# Minibinder mutants against a peptidase S26 domain

The target was a peptidase S26 domain-containing protein from Actinomycetota.

Target sequence: MSLFGIFGRVIVEGTSMQPTYNPLDWLLVHYGFFGKKYLFLRLGDVVVIEREKQPGVFYIKRIAEIALDTNGKKSYYVRSDNEAGTDSRTWGYLDESEIVANVIGRIKRN

Starting binder: SDDADAFLNMSPAEYERTRQEFIQRIRKKQTAYARKELEKAKKVGGAALKKAEAELEKAKNVTDDDYEVFYMPRAKTPEQFLALLEAFLENN

Predicted starting complex, target first:
Amino acid sequence: MSLFGIFGRVIVEGTSMQPTYNPLDWLLVHYGFFGKKYLFLRLGDVVVIEREKQPGVFYIKRIAEIALDTNGKKSYYVRSDNEAGTDSRTWGYLDESEIVANVIGRIKRN
Amino acid sequence: SDDADAFLNMSPAEYERTRQEFIQRIRKKQTAYARKELEKAKKVGGAALKKAEAELEKAKNVTDDDYEVFYMPRAKTPEQFLALLEAFLENN
């Protein structure tokens, strides 16, 4: 992946991150270097998710908890900002491989 | 530049085409996953087989209600990359 390809944009189509992000918002995202190997995530970060059982489907959620196993591998509890959204309350913790990008912020919508 | 402007400014037709390509990609990936699960379920039979068959039909019929975001083509040039950053800074 080229240096310029580590950044991109996604378009919001769902309501699960309201009121933070609305449908048709354009978001700048960071995919991490060397795939996702150098994607450093913190509590409160908004992330793009591709679940193992739902390949090709992308969600947007906020990291609410970070857990470590005895091998130091991270897993993430994620929440929709909209209470009605589906998130880790249903899915449980996500594997770090299921986090595909970090949302930097909203960009110009037109 | 014209390249950066074209990259940032998506016509409604280009938006819809990109969205449909994304939905088609989901259908392909979901179908591939569901076919692998169906092969496993054939070895078990019964309710597991019927469930796997239903999941395959769902995968073939994925719609725009089955995702929350879709991605656009990534920046390929320094000019496109700078345009993304500028659009972010102007909005923040």

All structures and outcomes here were predicted by computation, and none was measured experimentally.

## Asn9→Leu/Arg74→Phe

In the starting binder, the first parent sequence, Asn9 grazed target Asn110, while Arg74 hydrogen-bonded to the target's Gly5 backbone and lay against its Tyr31. The mutations were predicted to weaken binding greatly. No reliable complex emerged, but phenylalanine's inability to supply arginine's hydrogen bond may have mattered.

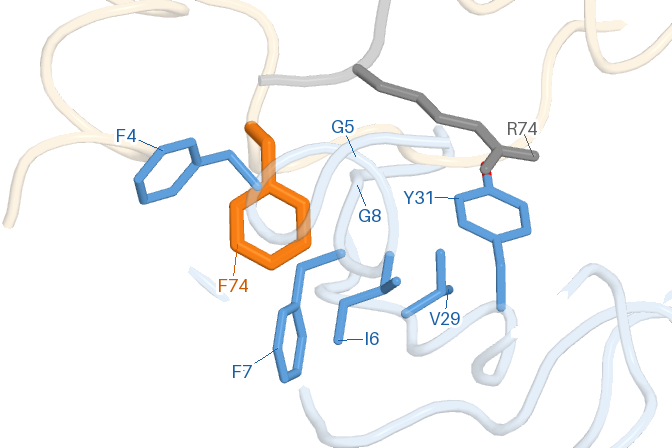
Arg74→Phe overlaid on the parent's pose, with the old side chain gray, the new one orange and target residues, including Gly5 and Tyr31, blue. The close-ups each come from a single predicted structure, whose polar contacts are dashed; the text follows the consensus of the predictions, so the two can differ.

## Phe22→Tyr/Asp66→Ala/Glu68→Arg

Phe22 rested on target Phe58, and Asp66 brushed target Val57. Glu68, in a loop, formed a salt bridge with the target's Lys61 and hydrogen bonds with its Ser16 and Ile60 backbone. This mutant was a far poorer predicted binder. Tyr22 gained a hydrogen bond to target Gly56, but Arg68 lost those glutamate interactions, and its positive charge probably repelled the lysine.

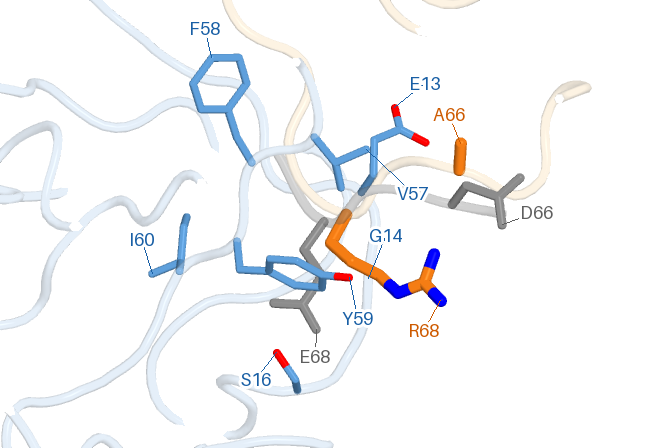
Glu68→Arg and Asp66→Ala near target Ser16, Val57 and Tyr59.

## Phe22→Ile/Gln30→Ser/Pro78→Ile

These helical residues touched target Phe58, Gln54/Pro55 and Phe4, respectively. Predicted binding hardly changed. Ile22 had no stable contact, but Ser30 still hydrogen-bonded to target Pro55 and Ile78 still met target Phe4, suggesting some tolerance here.

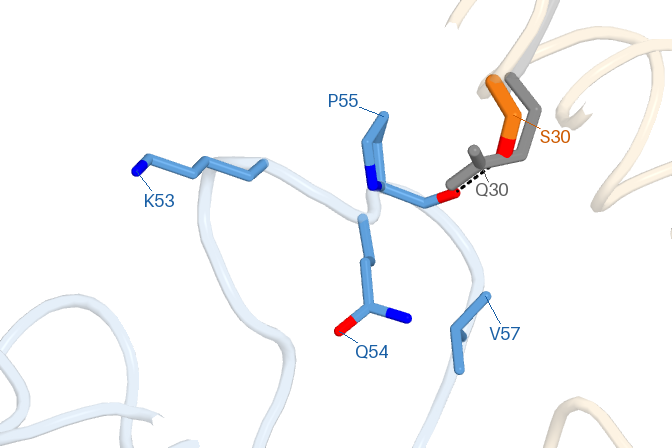
Gln30→Ser beside target Gln54 and Pro55.

## Phe7→Gln/Ala87→Trp

Binder Phe7 lay against target Arg9, and Ala87 against target Ile107. The mutant was expected to bind about as well as the parent sequence. Gln7 lost contact, while the larger Trp87 also reached target Trp26 and Lys108, so loss and gain may have cancelled.

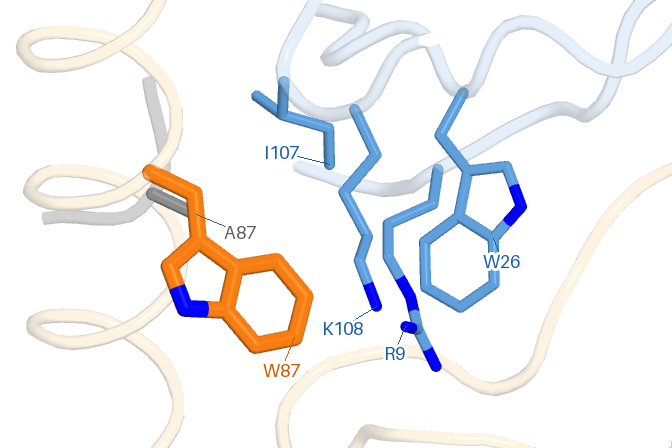
Ala87→Trp among target Trp26, Ile107 and Lys108.

## Glu68→Met/Phe81→Arg

Glu68 paired with target Lys61, and Phe81, in the last helix, sat against target Phe4 and Phe7. A much weaker binder was expected. The complex could not be placed confidently, plausibly because a salt bridge was removed and a charge introduced beside aromatic rings.

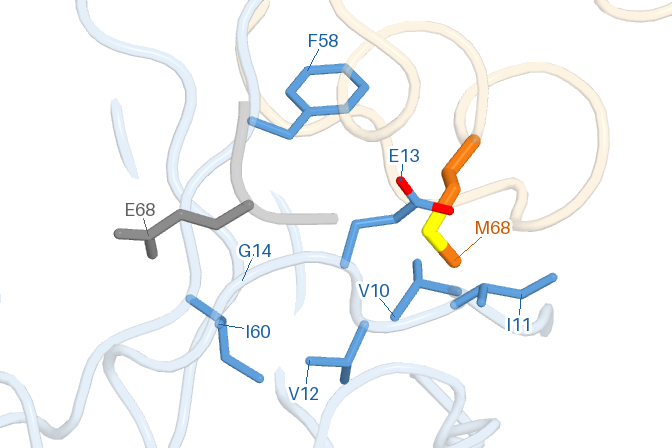
Glu68→Met overlaid on the parent's pose, with target Glu13, Phe58 and Ile60.

## Val69→Trp/Tyr71→Ile/Arg74→Tyr

On the binder's strand, Val69 nestled among target Val10, Ile11, Val12, Phe58 and Ile60, and Tyr71 touched target Val10 and Phe58. Arg74 bonded to target Gly5. The combination was predicted to weaken binding. The strand's pairing shifted, with Trp69 bonding to the target's Glu13 backbone and Ile71 to that of its Ile11, while Tyr74 kept only target Tyr31. Tryptophan was probably too bulky for valine's site.

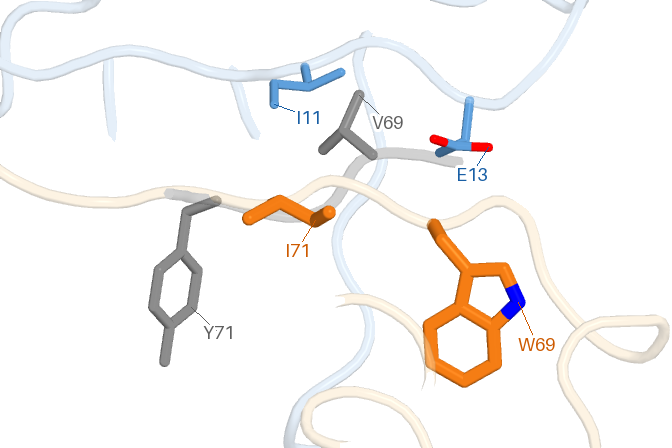
Val69→Trp and Tyr71→Ile near target Ile11 and Glu13, with the parent overlaid on the mutant's pose.

## Phe7→Tyr/Gln30→Arg/Tyr33→Arg

Binder Phe7 touched target Arg9, while Gln30 and Tyr33 held the target's Lys53–Pro55 loop. The result was a poorer predicted binder. Tyr7 kept its contacts and Arg33 formed a salt bridge with target Glu52, but Arg30 lost the hydrogen bond to target Pro55. The new charge pair apparently could not offset a looser fit.

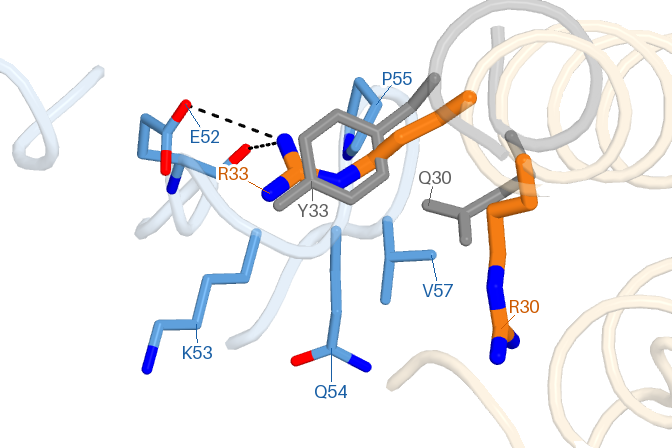
Tyr33→Arg and Gln30→Arg along target Glu52–Pro55.

## Tyr15→Ile/Glu68→His

Tyr15 contacted target Ile11 and Glu13, and Glu68 engaged target Ser16 and Lys61. Replacing both was predicted to weaken binding sharply. No dependable structure resulted, and the missing carboxylate was again a likely contributor.

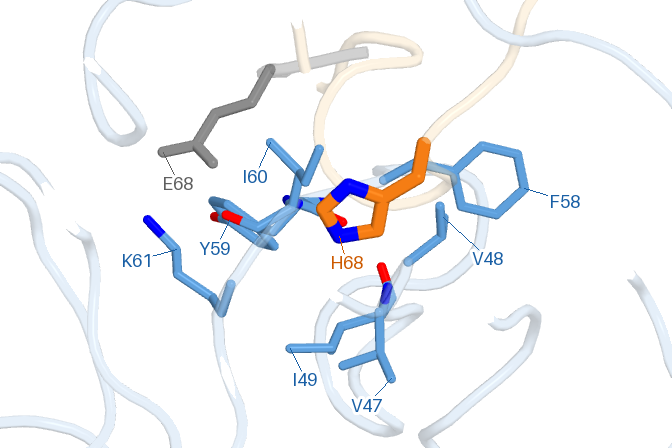
Glu68→His overlaid on the parent's pose, with target Phe58–Lys61.

## Leu8→Ile/Phe81→Leu

Leu8 bonded through its backbone to target Arg9, and Phe81 touched target Phe4 and Phe7. This mutant was expected to be a stronger binder and became the parent sequence. The Ile8 backbone bonded to target Lys108 instead, and Leu81 retained target Phe7. Mixed gains and losses elsewhere left the improvement unexplained.

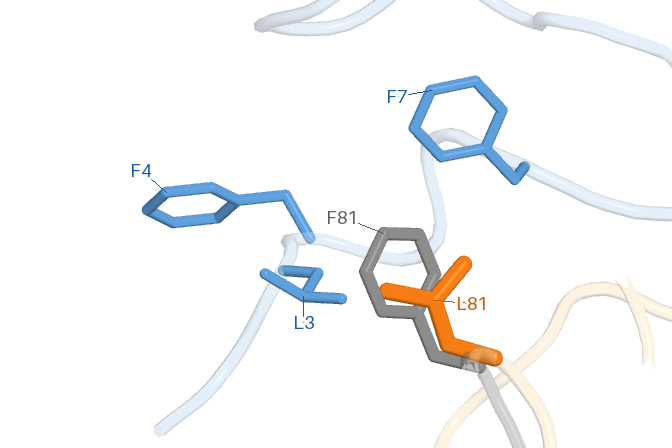
Phe81→Leu beside target Leu3, Phe4 and Phe7.

## Tyr67→Phe/Leu84→Val

Tyr67 leaned on target Glu13, and Leu84 covered target Phe7–Arg9 and Leu28. Predicted binding stayed about level. Phe67 kept its contact and Val84 met target Leu28 and Ile107, so a smaller nonpolar residue seemed adequate.

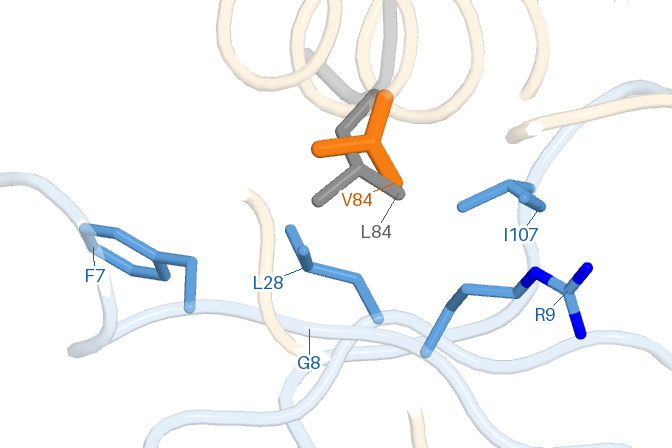
Leu84→Val near target Phe7, Leu28 and Ile107.

## Arg19→Ser/Ala75→Ser

Arg19 skimmed target Glu13, and Ala75, in a loop, shared a backbone hydrogen bond with target Phe7. The pair was predicted to weaken binding substantially. Ser19 had no lasting contact, while Ser75 added hydrogen bonds to the backbone of target Phe4 and Phe7. These contacts did not explain so large a drop.

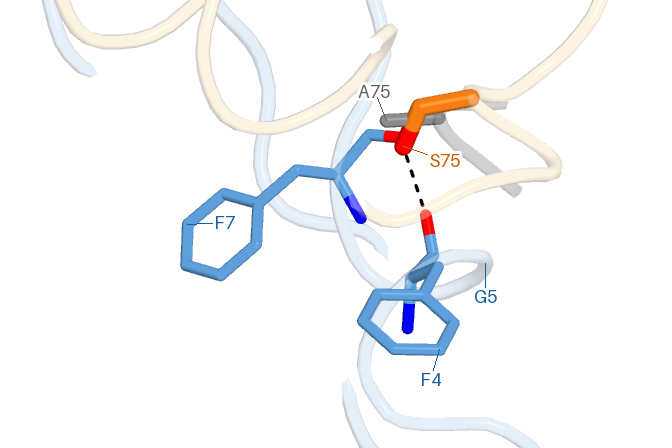
Ala75→Ser beside target Phe4, Gly5 and Phe7.

## Phe7→Gln/Glu68→Phe/Leu84→Phe

Binder Phe7 and Leu84 both touched target Arg9, and Glu68 bridged to target Lys61. The mutant was a far poorer predicted binder, with no credible binding geometry. Earlier mutants pointed to the loss of Glu68, though crowding by Phe84 was also possible.

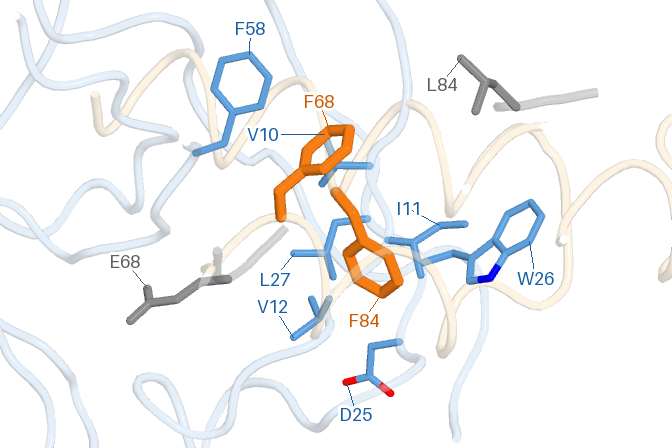
Glu68→Phe and Leu84→Phe overlaid on the parent's pose, with target Val10, Trp26 and Phe58.

## Phe7→Gln/Tyr71→Trp

Binder Phe7 and Tyr71 each rested against target Arg9. Much weaker binding was predicted, and the binder's placement was uncertain. Because Gln7 had been tolerated alongside Trp87, suspicion fell on the bulky tryptophan in the strand.

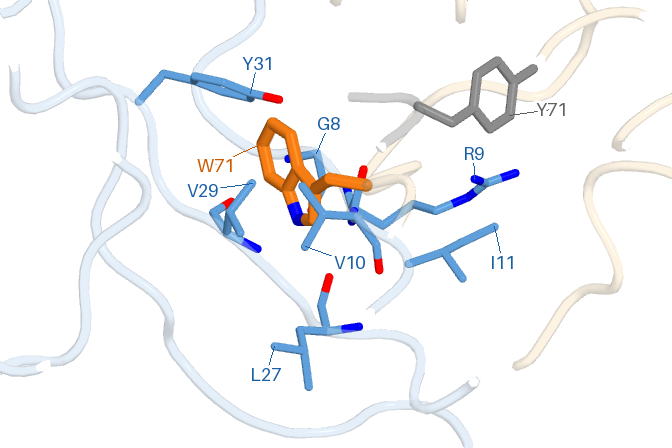
Tyr71→Trp overlaid on the parent's pose, with target Arg9, Val10 and Ile11.

## Arg19→His/Arg74→Met

Arg19 lightly touched target Glu13, and Arg74 held target Gly5 and Tyr31. This was expected to be a weaker binder. His19 remained marginal, while Met74 met target Ile6 and Tyr31 without the hydrogen bond. All three replacements of Arg74 thus suggested that nonpolar contact was no substitute, although none was made alone.

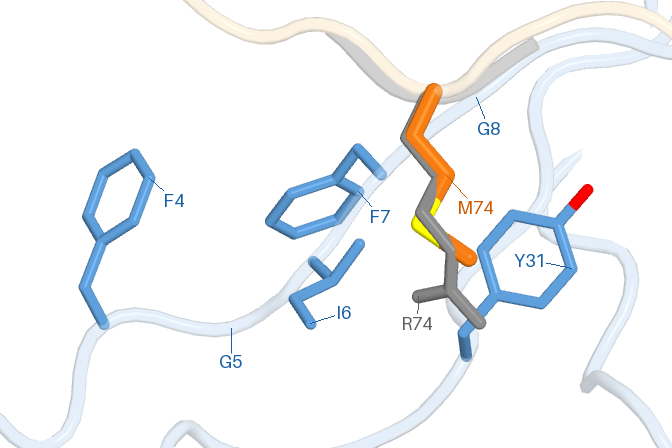
Arg74→Met near target Gly5, Ile6 and Tyr31.

## Glu68→Asp/Leu81→Phe

Glu68 bonded to target Ser16, Ile60 and Lys61, and Leu81 touched target Phe7. The mutations left predicted binding essentially unchanged. Phe81 regained target Phe4, and Asp68 preserved the polar network, implying that the carboxylate mattered more than side-chain length.

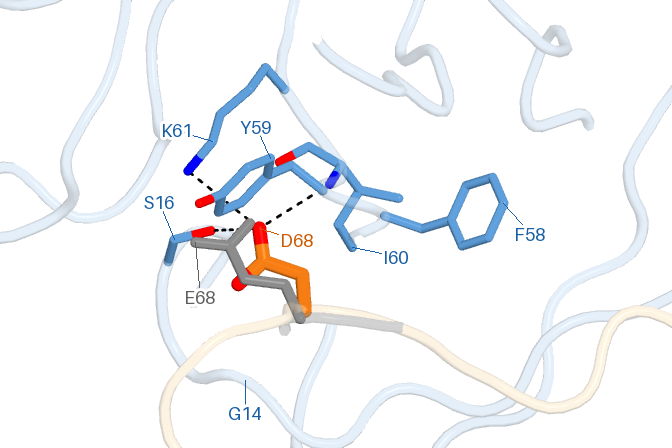
Glu68→Asp beside target Ser16, Ile60 and Lys61.

## Met10→Pro/Ala75→Pro

In the binder's loops, Met10 touched target Ile11 and Trp26, and Ala75 bonded to the backbone of target Phe7. The prolines were predicted to strengthen binding, and both joined the parent sequence. Pro10 kept target Trp26, Pro75 met target Phe4, and Met72 recovered a backbone bond to target Arg9. Stiffer loops may have favored the bound shape.

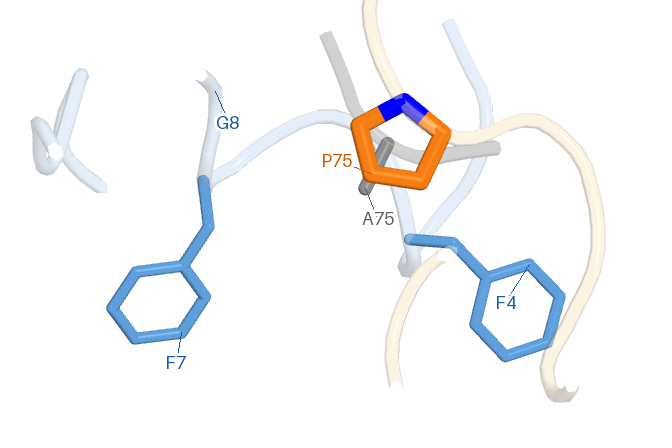
Ala75→Pro near target Phe4, Phe7 and Gly8.

## Glu68→Ser/Phe70→His

Glu68 reached target Ser16 and Lys61, while Phe70 paired with and covered target Ile11. A far poorer predicted binder resulted. His70 added a hydrogen bond to target Glu13, but the short, neutral Ser68 lost both of those glutamate partners, the likelier cause.

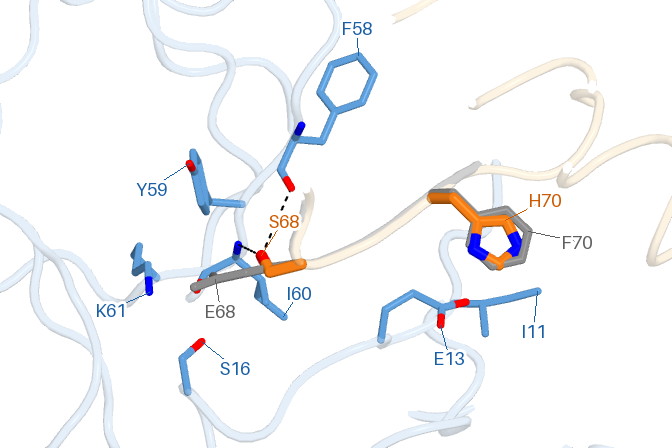
Glu68→Ser and Phe70→His with target Ile11, Glu13, Ser16 and Lys61.

## Tyr15→Val/Asp64→Lys/Tyr71→Pro

Tyr15 lay on target Ile11 and Trp26, Asp64 sat near the like-charged target Glu13, and Tyr71 touched target Phe58. The mutant was a better predicted binder and was kept. Val15 made little contact, Pro71 retained target Phe58, and Lys64 grazed target Glu13, which now formed a salt bridge with binder Arg19. Relief of charge repulsion was a plausible reason, though no mutation was isolated.

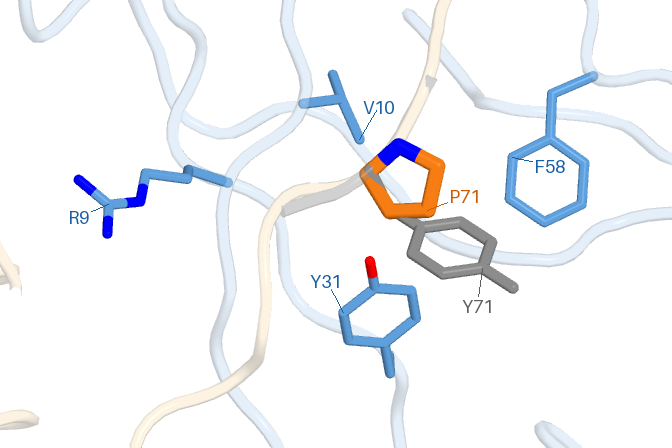
Tyr71→Pro near target Arg9, Val10 and Phe58.

## Final sequence and target preferences

The best design carried Leu8→Ile/Met10→Pro/Tyr15→Val/Asp64→Lys/Tyr71→Pro/Ala75→Pro/Phe81→Leu and was expected to be a far stronger binder than the start, with a confidently modelled interface.

Final sequence: SDDADAFINPSPAEVERTRQEFIQRIRKKQTAYARKELEKAKKVGGAALKKAEAELEKAKNVTKDDYEVFPMPRPKTPEQLLALLEAFLENN

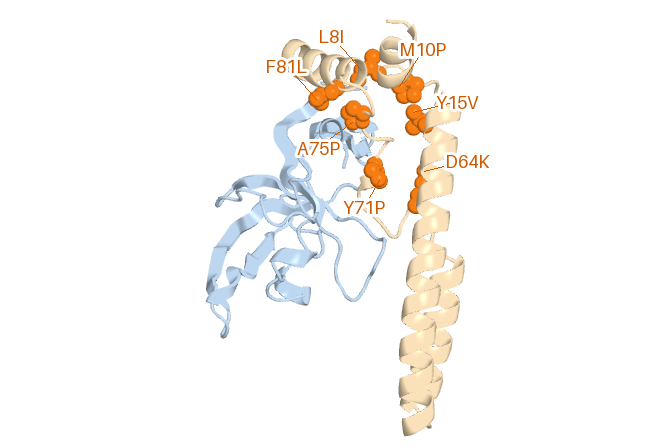
The final complex, with the target pale blue, the binder pale orange and side chains that differ from the start as orange spheres.

The predictions most consistently favored an acidic residue at binder position 68, facing target Ser16 and Lys61. Every mutant without one fared far worse, although each carried other mutations too. They also favored a strand paired with the target's backbone, with compact Val69 in the hydrophobic site, followed by Arg74 bonding to target Gly5.

Around this core, the favored design placed nonpolar residues at 78, 81, 84 and 88 against the target's Phe4, Phe7, Leu28 and Ile107 surface. It also had prolines at 10 and 75, a hydrogen-bond donor at 30 that reached target Pro55, and positive charges at 19 and 64 near target Glu13. The predictions argued against tryptophan at 69 or 71, nonpolar or aromatic replacements at 74 and, above all, a neutral or positive side chain at 68.